# Designing a minibinder for an AbiEi antitoxin domain

The target is an AbiEi antitoxin C-terminal domain-containing protein from Candidatus Dojkabacteria.

Target sequence: MKYIDIQNNLRNLGVFTLNDIRMLDPDFREPALNDWLNNGWIKRIRRFWYADSSFNPEGYDYFFIANKIYSPSYISLESALSHYGFIPETTLQITSVSTRKTNLFDTQFGVFSYQSIKNNLYFGYEVIENNDRPFTLATPEKAILDYLYLHSEITGIEDLKGLRFNREIINSVVGKEKFNTYLNQFDNLELNNRYNILQEYLNA

Starting binder: MKDFFKVFEKLSKELSEKETKKLFRRIFFNQPLIKFLEKQFLKNNPNASYEEFEQYFMKPFKILLKDDDDDDE

Predicted complex (target, then binder):
């Protein structure tokens, strides 16, 4: 099978792997990918992940890429905090949580980072429709809790000042029923301590 | 995609929880390709029974369960 015969199908996927090609051509051999790379028909995003050379992601396509190239994962941490307006800065990288090992990919589409969590903490996210490029995103509550949980350097209110939390937006979420339900599911003393620090910061 | 999700539901009874979650994610994130395969099958087999549809999609289903990378090795 020549690339031109499947190009539209691969373009519609956005990003793809050898297994995606094999759904169209079960006998497809991996050395042909090198030919497509050398001809400039596809480009490599990271090891095992490719896109058609015309692929030009916009907006939420970057969250879709993040979820796809290292799965399972959901957008959380700074990227989710920024998305919900909890912090004013846009992130330099797309930040996610995964049950896989902590990892980072520096790609032509930006930096994608993943923080590991245990399987029992892999909750509190939603699947968001984005045409044929959906993504998974922590809820506002879980984005805050994931951040506090994974940032053991938070030992006093001074450690939160640099984030410049929007007090009004954060206060609309923390302490509510859904937030408290998720907090209790972590069942973690250090997280509770960091939440107390956040509450002190928000009331200062 | 409806008939493909019926195949998923039937086969999930034989899958582990981990495999079931993985397959669901792979179906959801690869919808354009799955929709294309469904369309081509129905075009070429307009009078196919559900059982024929199910048998046709076993191979794509098995491919969707495969790992795409080895970063955890």
């Amino acid at each position: 099978m020549k690339y031109i015969d499947i190009q539209n199908n691969l373009r519609n996927l956005g990003v793809f792997t050898l297994n995606d090609i094999r759904m169209l051509d079960p006998d497809f051999r991996e050395p042909a990918l090198n030919d497509w790379l050398n001809n400039g028909w596809i480009k490599r995003i990271r090891r095992f992940w490719y896109a058609d050379s015309s692929f030009n992601p916009e907006g939420y396509d970057y969250f879709f890429i993040a979820n796809k190239i290292y799965s399972p994962s959901y957008i959380s941490l700074e990227s989710a905090l920024s998305h919900y307006g909890f912090i004013p800065e846009t992130t330099l990288q797309i930040t996610s949580v995964s049950t896989r090992k902590t990892n980072l990919f520096d790609t032509q589409f930006g930096v994608f980072s993943y923080q590991s969590i245990k399987n029992n903490l892999y909750f509190g996210y939603e699947v968001i429709e984005n045409n044929d490029r959906p993504f998974t995103l922590a809820t506002p509550e879980k984005a805050i809790l994931d951040y506090l949980y994974l940032h053991s350097e938070i030992t006093g209110i001074e450690d939160l000042k640099g984030l410049r939390f929007n007090r009004e937006i954060i206060n609309s979420v923390v302490g509510k029923e859904k937030f408290n339900t998720y907090l209790n599911q972590f069942d973690n003393l250090e997280l509770n301590n960091r939440y107390n620090i956040l509450q002190e910061y928000l009331n200062a | 995609m409806k008939d493909f999700f019926k195949v998923f539901e039937k086969l999930s009874k034989e899958l582990s929880e981990k495999e079931t979650k993985k397959l669901f994610r792979r179906i959801f994130f690869n919808q354009p390709l799955i929709k294309f395969l469904e369309k081509q099958f129905l075009k070429n087999n307009p009078n196919a029974s559900y059982e024929e549809f199910e048998q046709y999609f076993m191979k794509p289903f098995k491919i969707l369960l495969k790992d795409d990378d080895d970063d955890d090795e």

All structures and binding effects here are computed rather than measured, and they may be mistaken.

## Helix 2, helix 3 and the acidic tail

Would the N30Q/D69W mutant hurt the binder's grip on the target? Yes, it is predicted to weaken binding greatly, and the starting design remains the running best. Binder N30, in helix 2, rests on target L13 and hydrogen bonds to K68. Binder D69, in the tail loop, forms salt bridges with target R46 and R100 and lies against F48. The mutant has no reliable docked position. Glutamine may overreach the hydrogen bond, and tryptophan removes a charge that suits the arginines, but their effects cannot be separated.

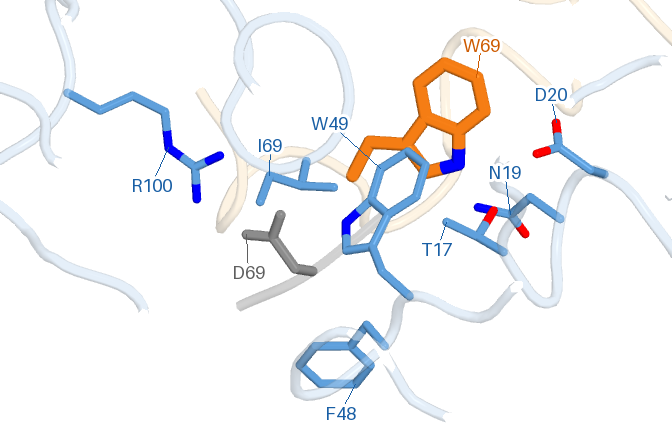
Binder D69W near target F48, W49 and R100, with the old side chain gray, the new one orange and target residues blue. These views use one predicted model apiece and draw its polar contacts as dashes; the text follows the consensus of the predictions, so the two can differ.

Does P32L represent an improvement in binding? No, it is a large predicted regression, and it is dropped. Binder P32, in helix 2, sits against target D132, whereas the leucine mutant cannot be placed with confidence. Proline is compact and restricts the backbone, so leucine might alter the local shape or crowd the acidic neighbor.

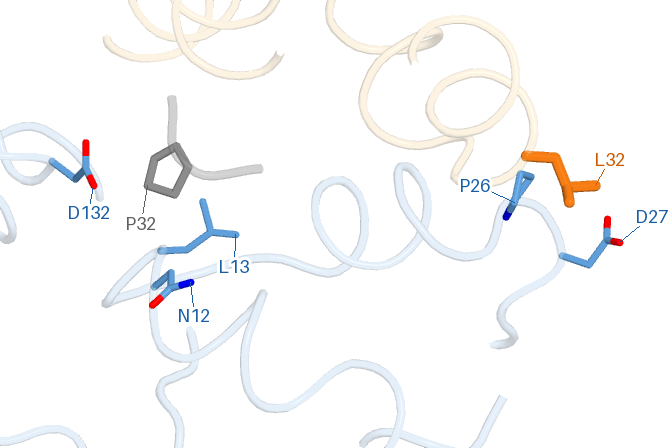
Binder P32L with target N12, L13 and D132.

Will the target be bound less tightly after F36Y/L64Y? Yes, far less tightly in the prediction, so the running best stands. Binder F36, in helix 2, contacts target N9 and L24, while binder L64, in helix 3, leans on target M23. With both tyrosines, no dependable binding arrangement emerges. One mutation adds a hydroxyl and the other a bulky polar ring, and this mutant alone cannot say which matters.

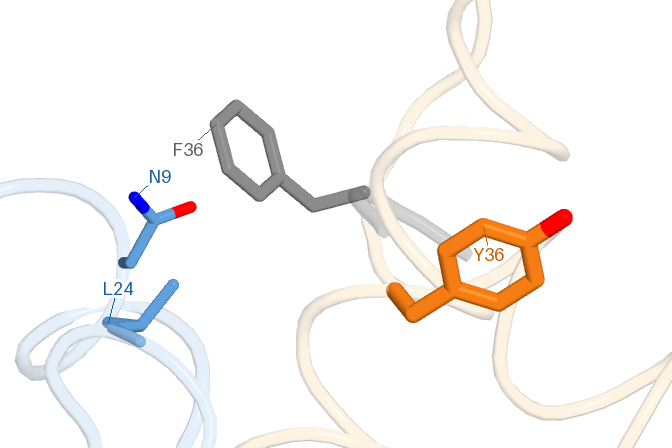
Binder F36Y with target N9 and L24.

Would D72G, near the tip of the tail, likely compromise the binder's hold? Yes, the modelled hold suffers badly, and the mutation is discarded. Binder D72 makes a salt bridge with target R100, and with glycine the whole placement becomes uncertain. Losing a charge and loosening the backbone could both contribute, though this contact hardly explains so large an effect.

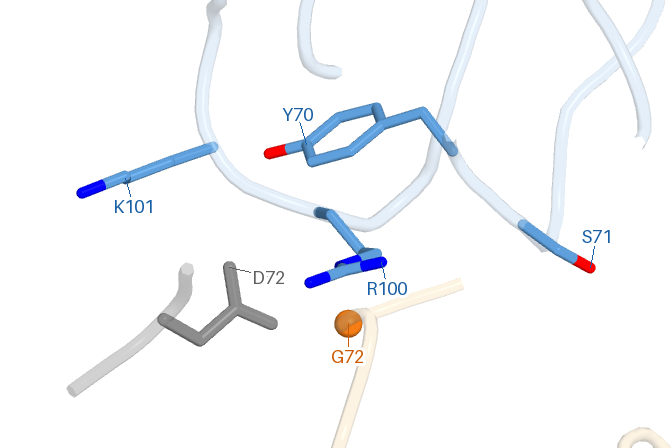
Binder D72G with target Y70, S71, R100 and K101.

Would L64K hurt the binder's grip? Yes, it is expected to weaken binding sharply, and the starting design stays. Leucine at this helix 3 position gives target M23 a nonpolar partner, while the lysine mutant finds no convincing fit. Both mutants that replace L64 fare poorly, suggesting that this spot prefers a moderately sized hydrophobic side chain to a charge or a polar ring.

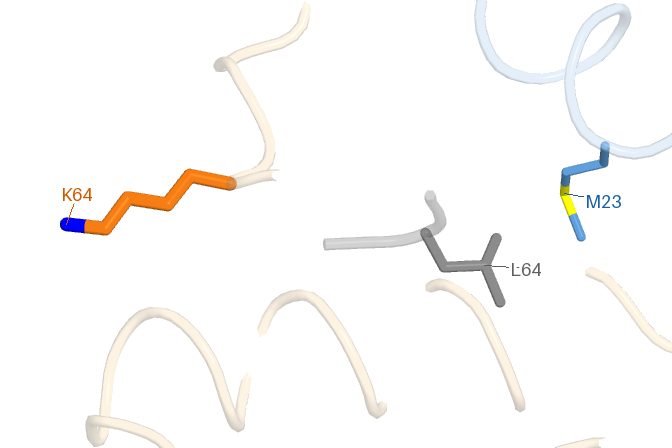
Binder L64K with target M23.

## The helices facing target V127 and M23

Does R25M, in helix 2, improve binding? No, predicted binding is neither better nor worse, and arginine is retained. Binder R25 hydrogen bonds to target S71 and lies against P72. Methionine gives up those contacts and meets target V127, while binder F29 picks up target T136. The new packing may roughly repay the lost interactions.

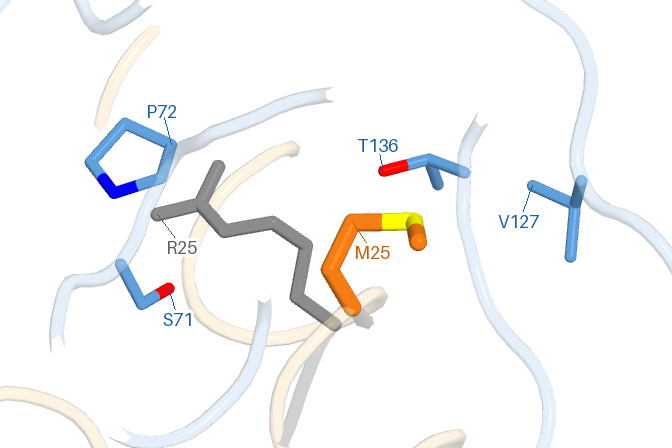
Binder R25M with target S71, P72, V127 and T136.

Will the target be bound less tightly after P60L? No, more tightly according to the prediction, and this mutant becomes the running best. Binder P60, in helix 3, only grazes target M23, whereas leucine settles against it. Elsewhere, binder N30 gains a hydrogen bond to target D20, and binder I63 reaches target R22. Leucine probably covers the methionine more fully, and removing a proline may also steady the helix.

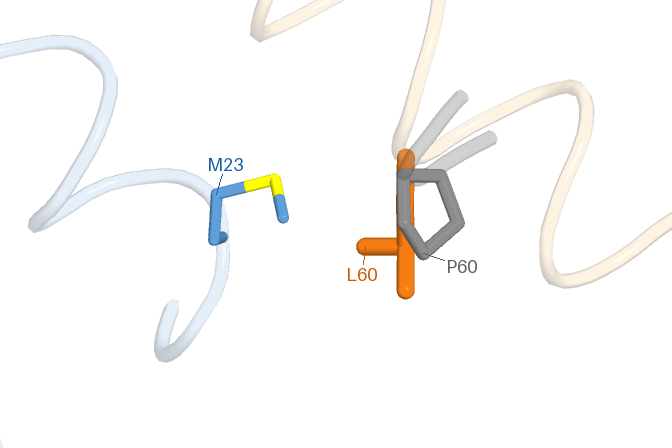
Binder P60L with target M23.

Would F28Y likely compromise the binder's hold? Unlikely; the computed hold stays about the same, and the mutation is not kept. Either ring at this helix 2 position rests on target V127 and P134, and tyrosine adds a hydrogen bond to target E129. Binder F29 also gains contact with target F135, and binder D71 pairs with target R47. The additions bring no clear benefit, perhaps because polar groups must shed water to pair up.

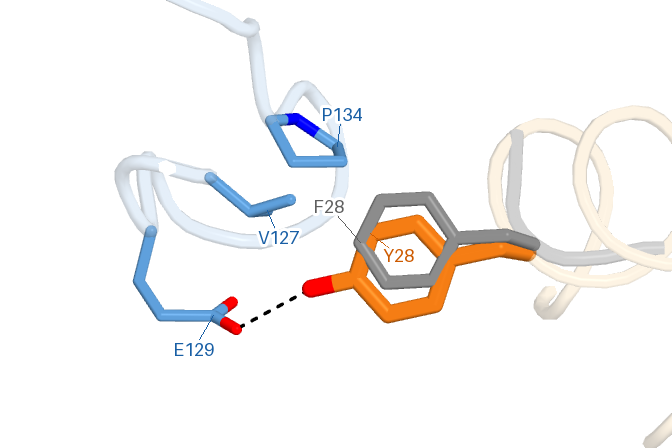
Binder F28Y with target V127, E129 and P134.

## The tail and the adjoining helical face

Would D70A hurt the binder's grip? No, binding is predicted to hold steady, and the running best is unchanged. In that design, binder D70 in the tail forms a salt bridge with target R100. Alanine loses it and merely brushes target F48. Neighboring aspartates may supply enough negative charge to make this one dispensable.

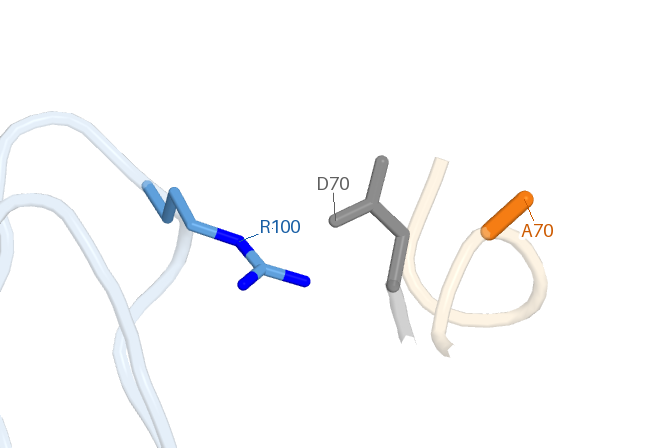
Binder D70A with target R100.

Does L33A/L60I represent an improvement? No, the prediction shows a severe regression, and both leucines stay. Binder L33, in helix 2, nestles among target N9, L13, D20, M23 and L24, while binder L60, in helix 3, covers M23. The mutant lacks a trustworthy docked structure. Alanine plausibly leaves a hollow in the middle of the interface, but isoleucine, which branches close to the backbone, could also fit poorly. Neither is tested alone.

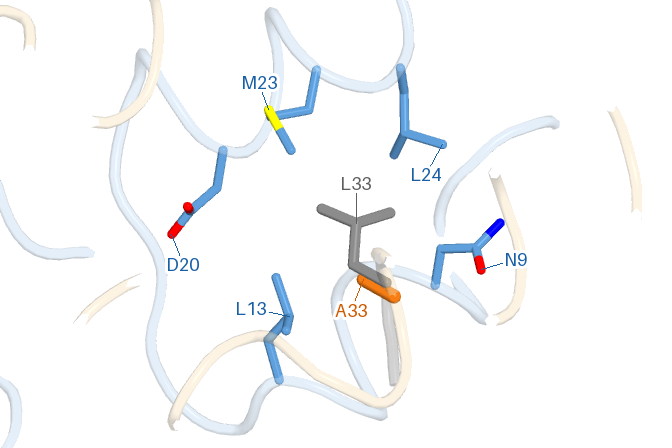
Binder L33A with target N9, L13, D20, M23 and L24.

Will the target be bound less tightly after D67P? No, it is expected to be bound more tightly, and the mutation joins P60L in the running best. Binder D67, in the loop after helix 3, has no lasting contact with the target, and proline only skims target N19. However, binder D68 now packs against target T17 and N19, while binder F29 loses target P134. The benefit is probably indirect, with proline stiffening the loop and positioning its neighbor.

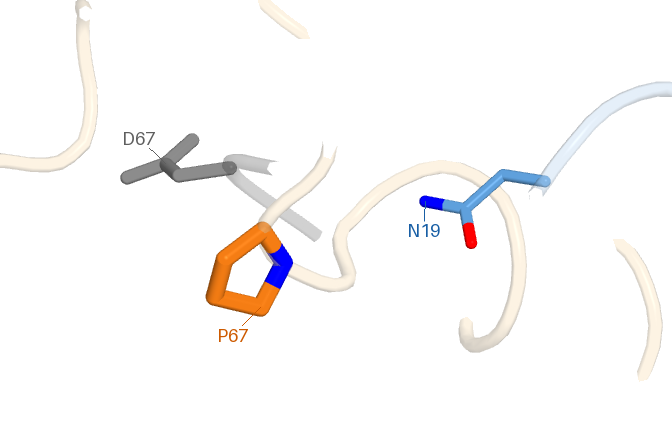
Binder D67P with target N19.

Would D69W/D71Y likely compromise the binder's hold? Yes, the modelled hold weakens, and both tail aspartates are retained. Binder D69 forms salt bridges with target R46 and R100 and a hydrogen bond with W49, while binder D71 also pairs with R100. Tryptophan makes only glancing contact with target F48, W49 and S71, and tyrosine scarcely reaches R47, although binder F29 regains target P134. Loosely placed rings seem a poor exchange for charge pairing. Both mutants containing D69W lose ground, but neither isolates it.

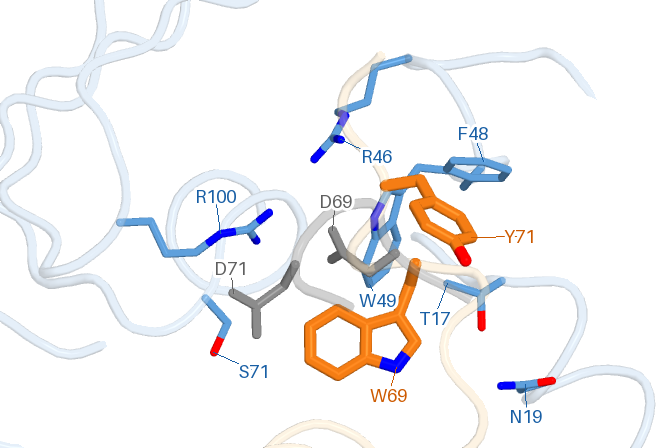
Binder D69W/D71Y with target R46, F48, W49, S71 and R100.

Would K66R hurt the binder's grip? No, computed binding is about level, and lysine stays. This loop residue hydrogen bonds to target N19 through its backbone, so the bond survives the swap. Arginine also lies against target R22, bringing like charges together, and that repulsion may cancel the extra packing.

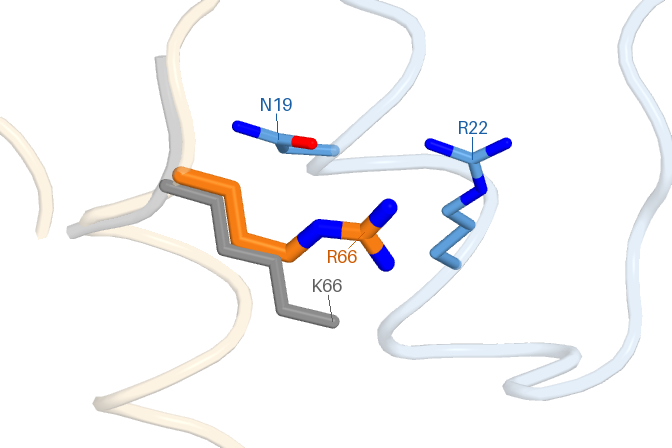
Binder K66R with target N19 and R22.

Does F36Y/D68I represent an improvement in binding? Yes, a predicted improvement, and both mutations enter the running best. In helix 2, binder Y36 keeps the contacts that phenylalanine makes with target N9 and L24. In the tail, binder D68 hydrogen bonds to and rests on target T17 and N19, whereas isoleucine packs against T17 and W49. Binder D70 trades target R46 and R100 for R47, binder F29 recovers target P134, and binder I34 loses target M23.

A nonpolar side chain beside the target's tryptophan is a plausible source of the gain, but neither mutation can take sole credit. That Y36 is accommodated here does suggest L64Y as the likelier difficulty in F36Y/L64Y.

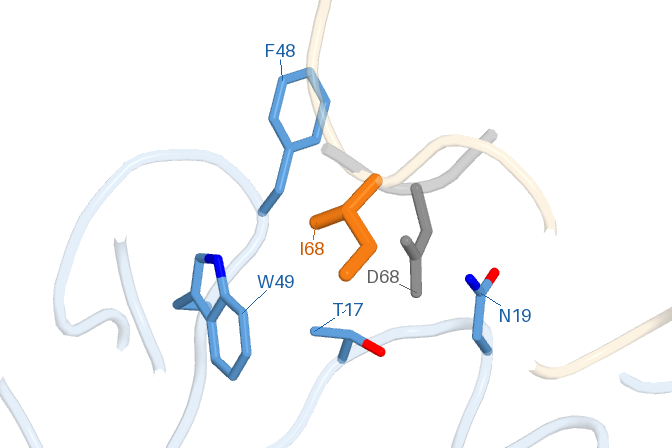
Binder D68I with target T17, N19, F48 and W49.

Will the target be bound less tightly after L11Y/D70E? No, about equally tightly in the prediction, so neither mutation is adopted. Binder position 11, in helix 1, makes no persistent target contact as leucine or tyrosine. Glutamate at binder position 70 preserves the salt bridge with target R47, and binder I34 returns to target M23. Together with D70A, this suggests that position 70 is forgiving.

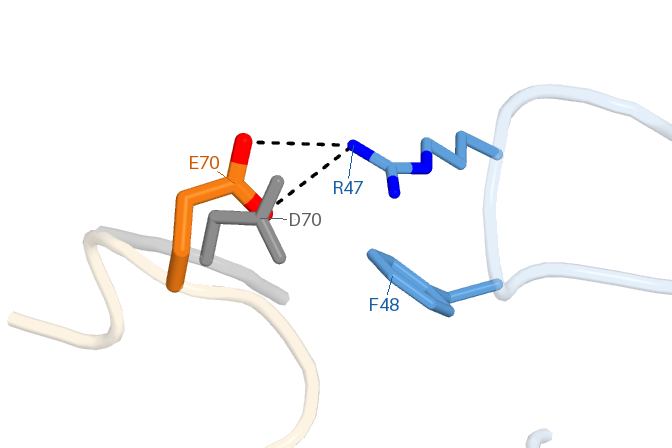
Binder D70E with target R47 and F48.

## What this target wants from a binder

The best design overall carries F36Y/P60L/D67P/D68I. It is predicted to bind far better than the starting design, with a confidently modelled interface.

Best binder: MKDFFKVFEKLSKELSEKETKKLFRRIFFNQPLIKYLEKQFLKNNPNASYEEFEQYFMKLFKILLKPIDDDDE

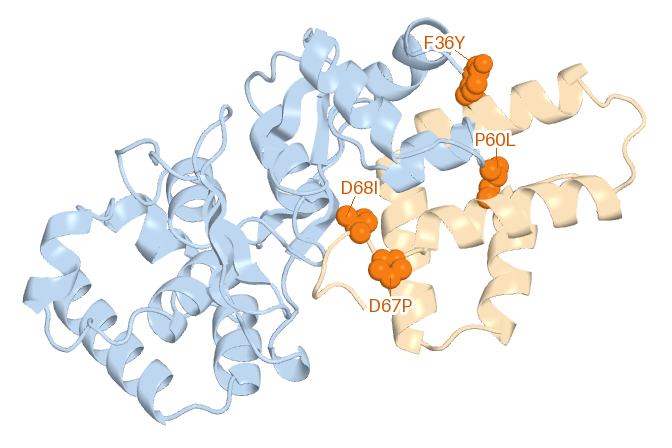
The whole final complex, with the target pale blue, the binder pale orange and side chains that differ from the start as orange spheres.

The predictions favor hydrophobic cover for the target patch around L13, M23 and L24, supplied by binder L33, Y36, L37, L60, I63 and L64. Leucine at position 60 has the most direct support. Further along helix 2, the rings of binder F28 and F29 meet target V127, P134 and F64, while binder N30 hydrogen bonds to target K68 and binder P32 fits against target D132.

In the tail, the predictions favor proline at binder position 67 and, at least alongside Y36, isoleucine at 68 against target T17 and W49. Beyond these, acidic side chains suit target R46, R47, R100 and K101. Binder D69 and D71 appear worth keeping, as does D72, although it has no steady contact in the best design. Binder positions 25, 66 and 70 tolerate the replacements tried.

The predictions argue against lysine at binder position 64, leucine at 32 and glycine at 72. Less certainly, since these changes come in pairs, they discourage lengthening N30, shrinking L33, placing tyrosine at 64 and exchanging D69 and D71 for aromatic rings.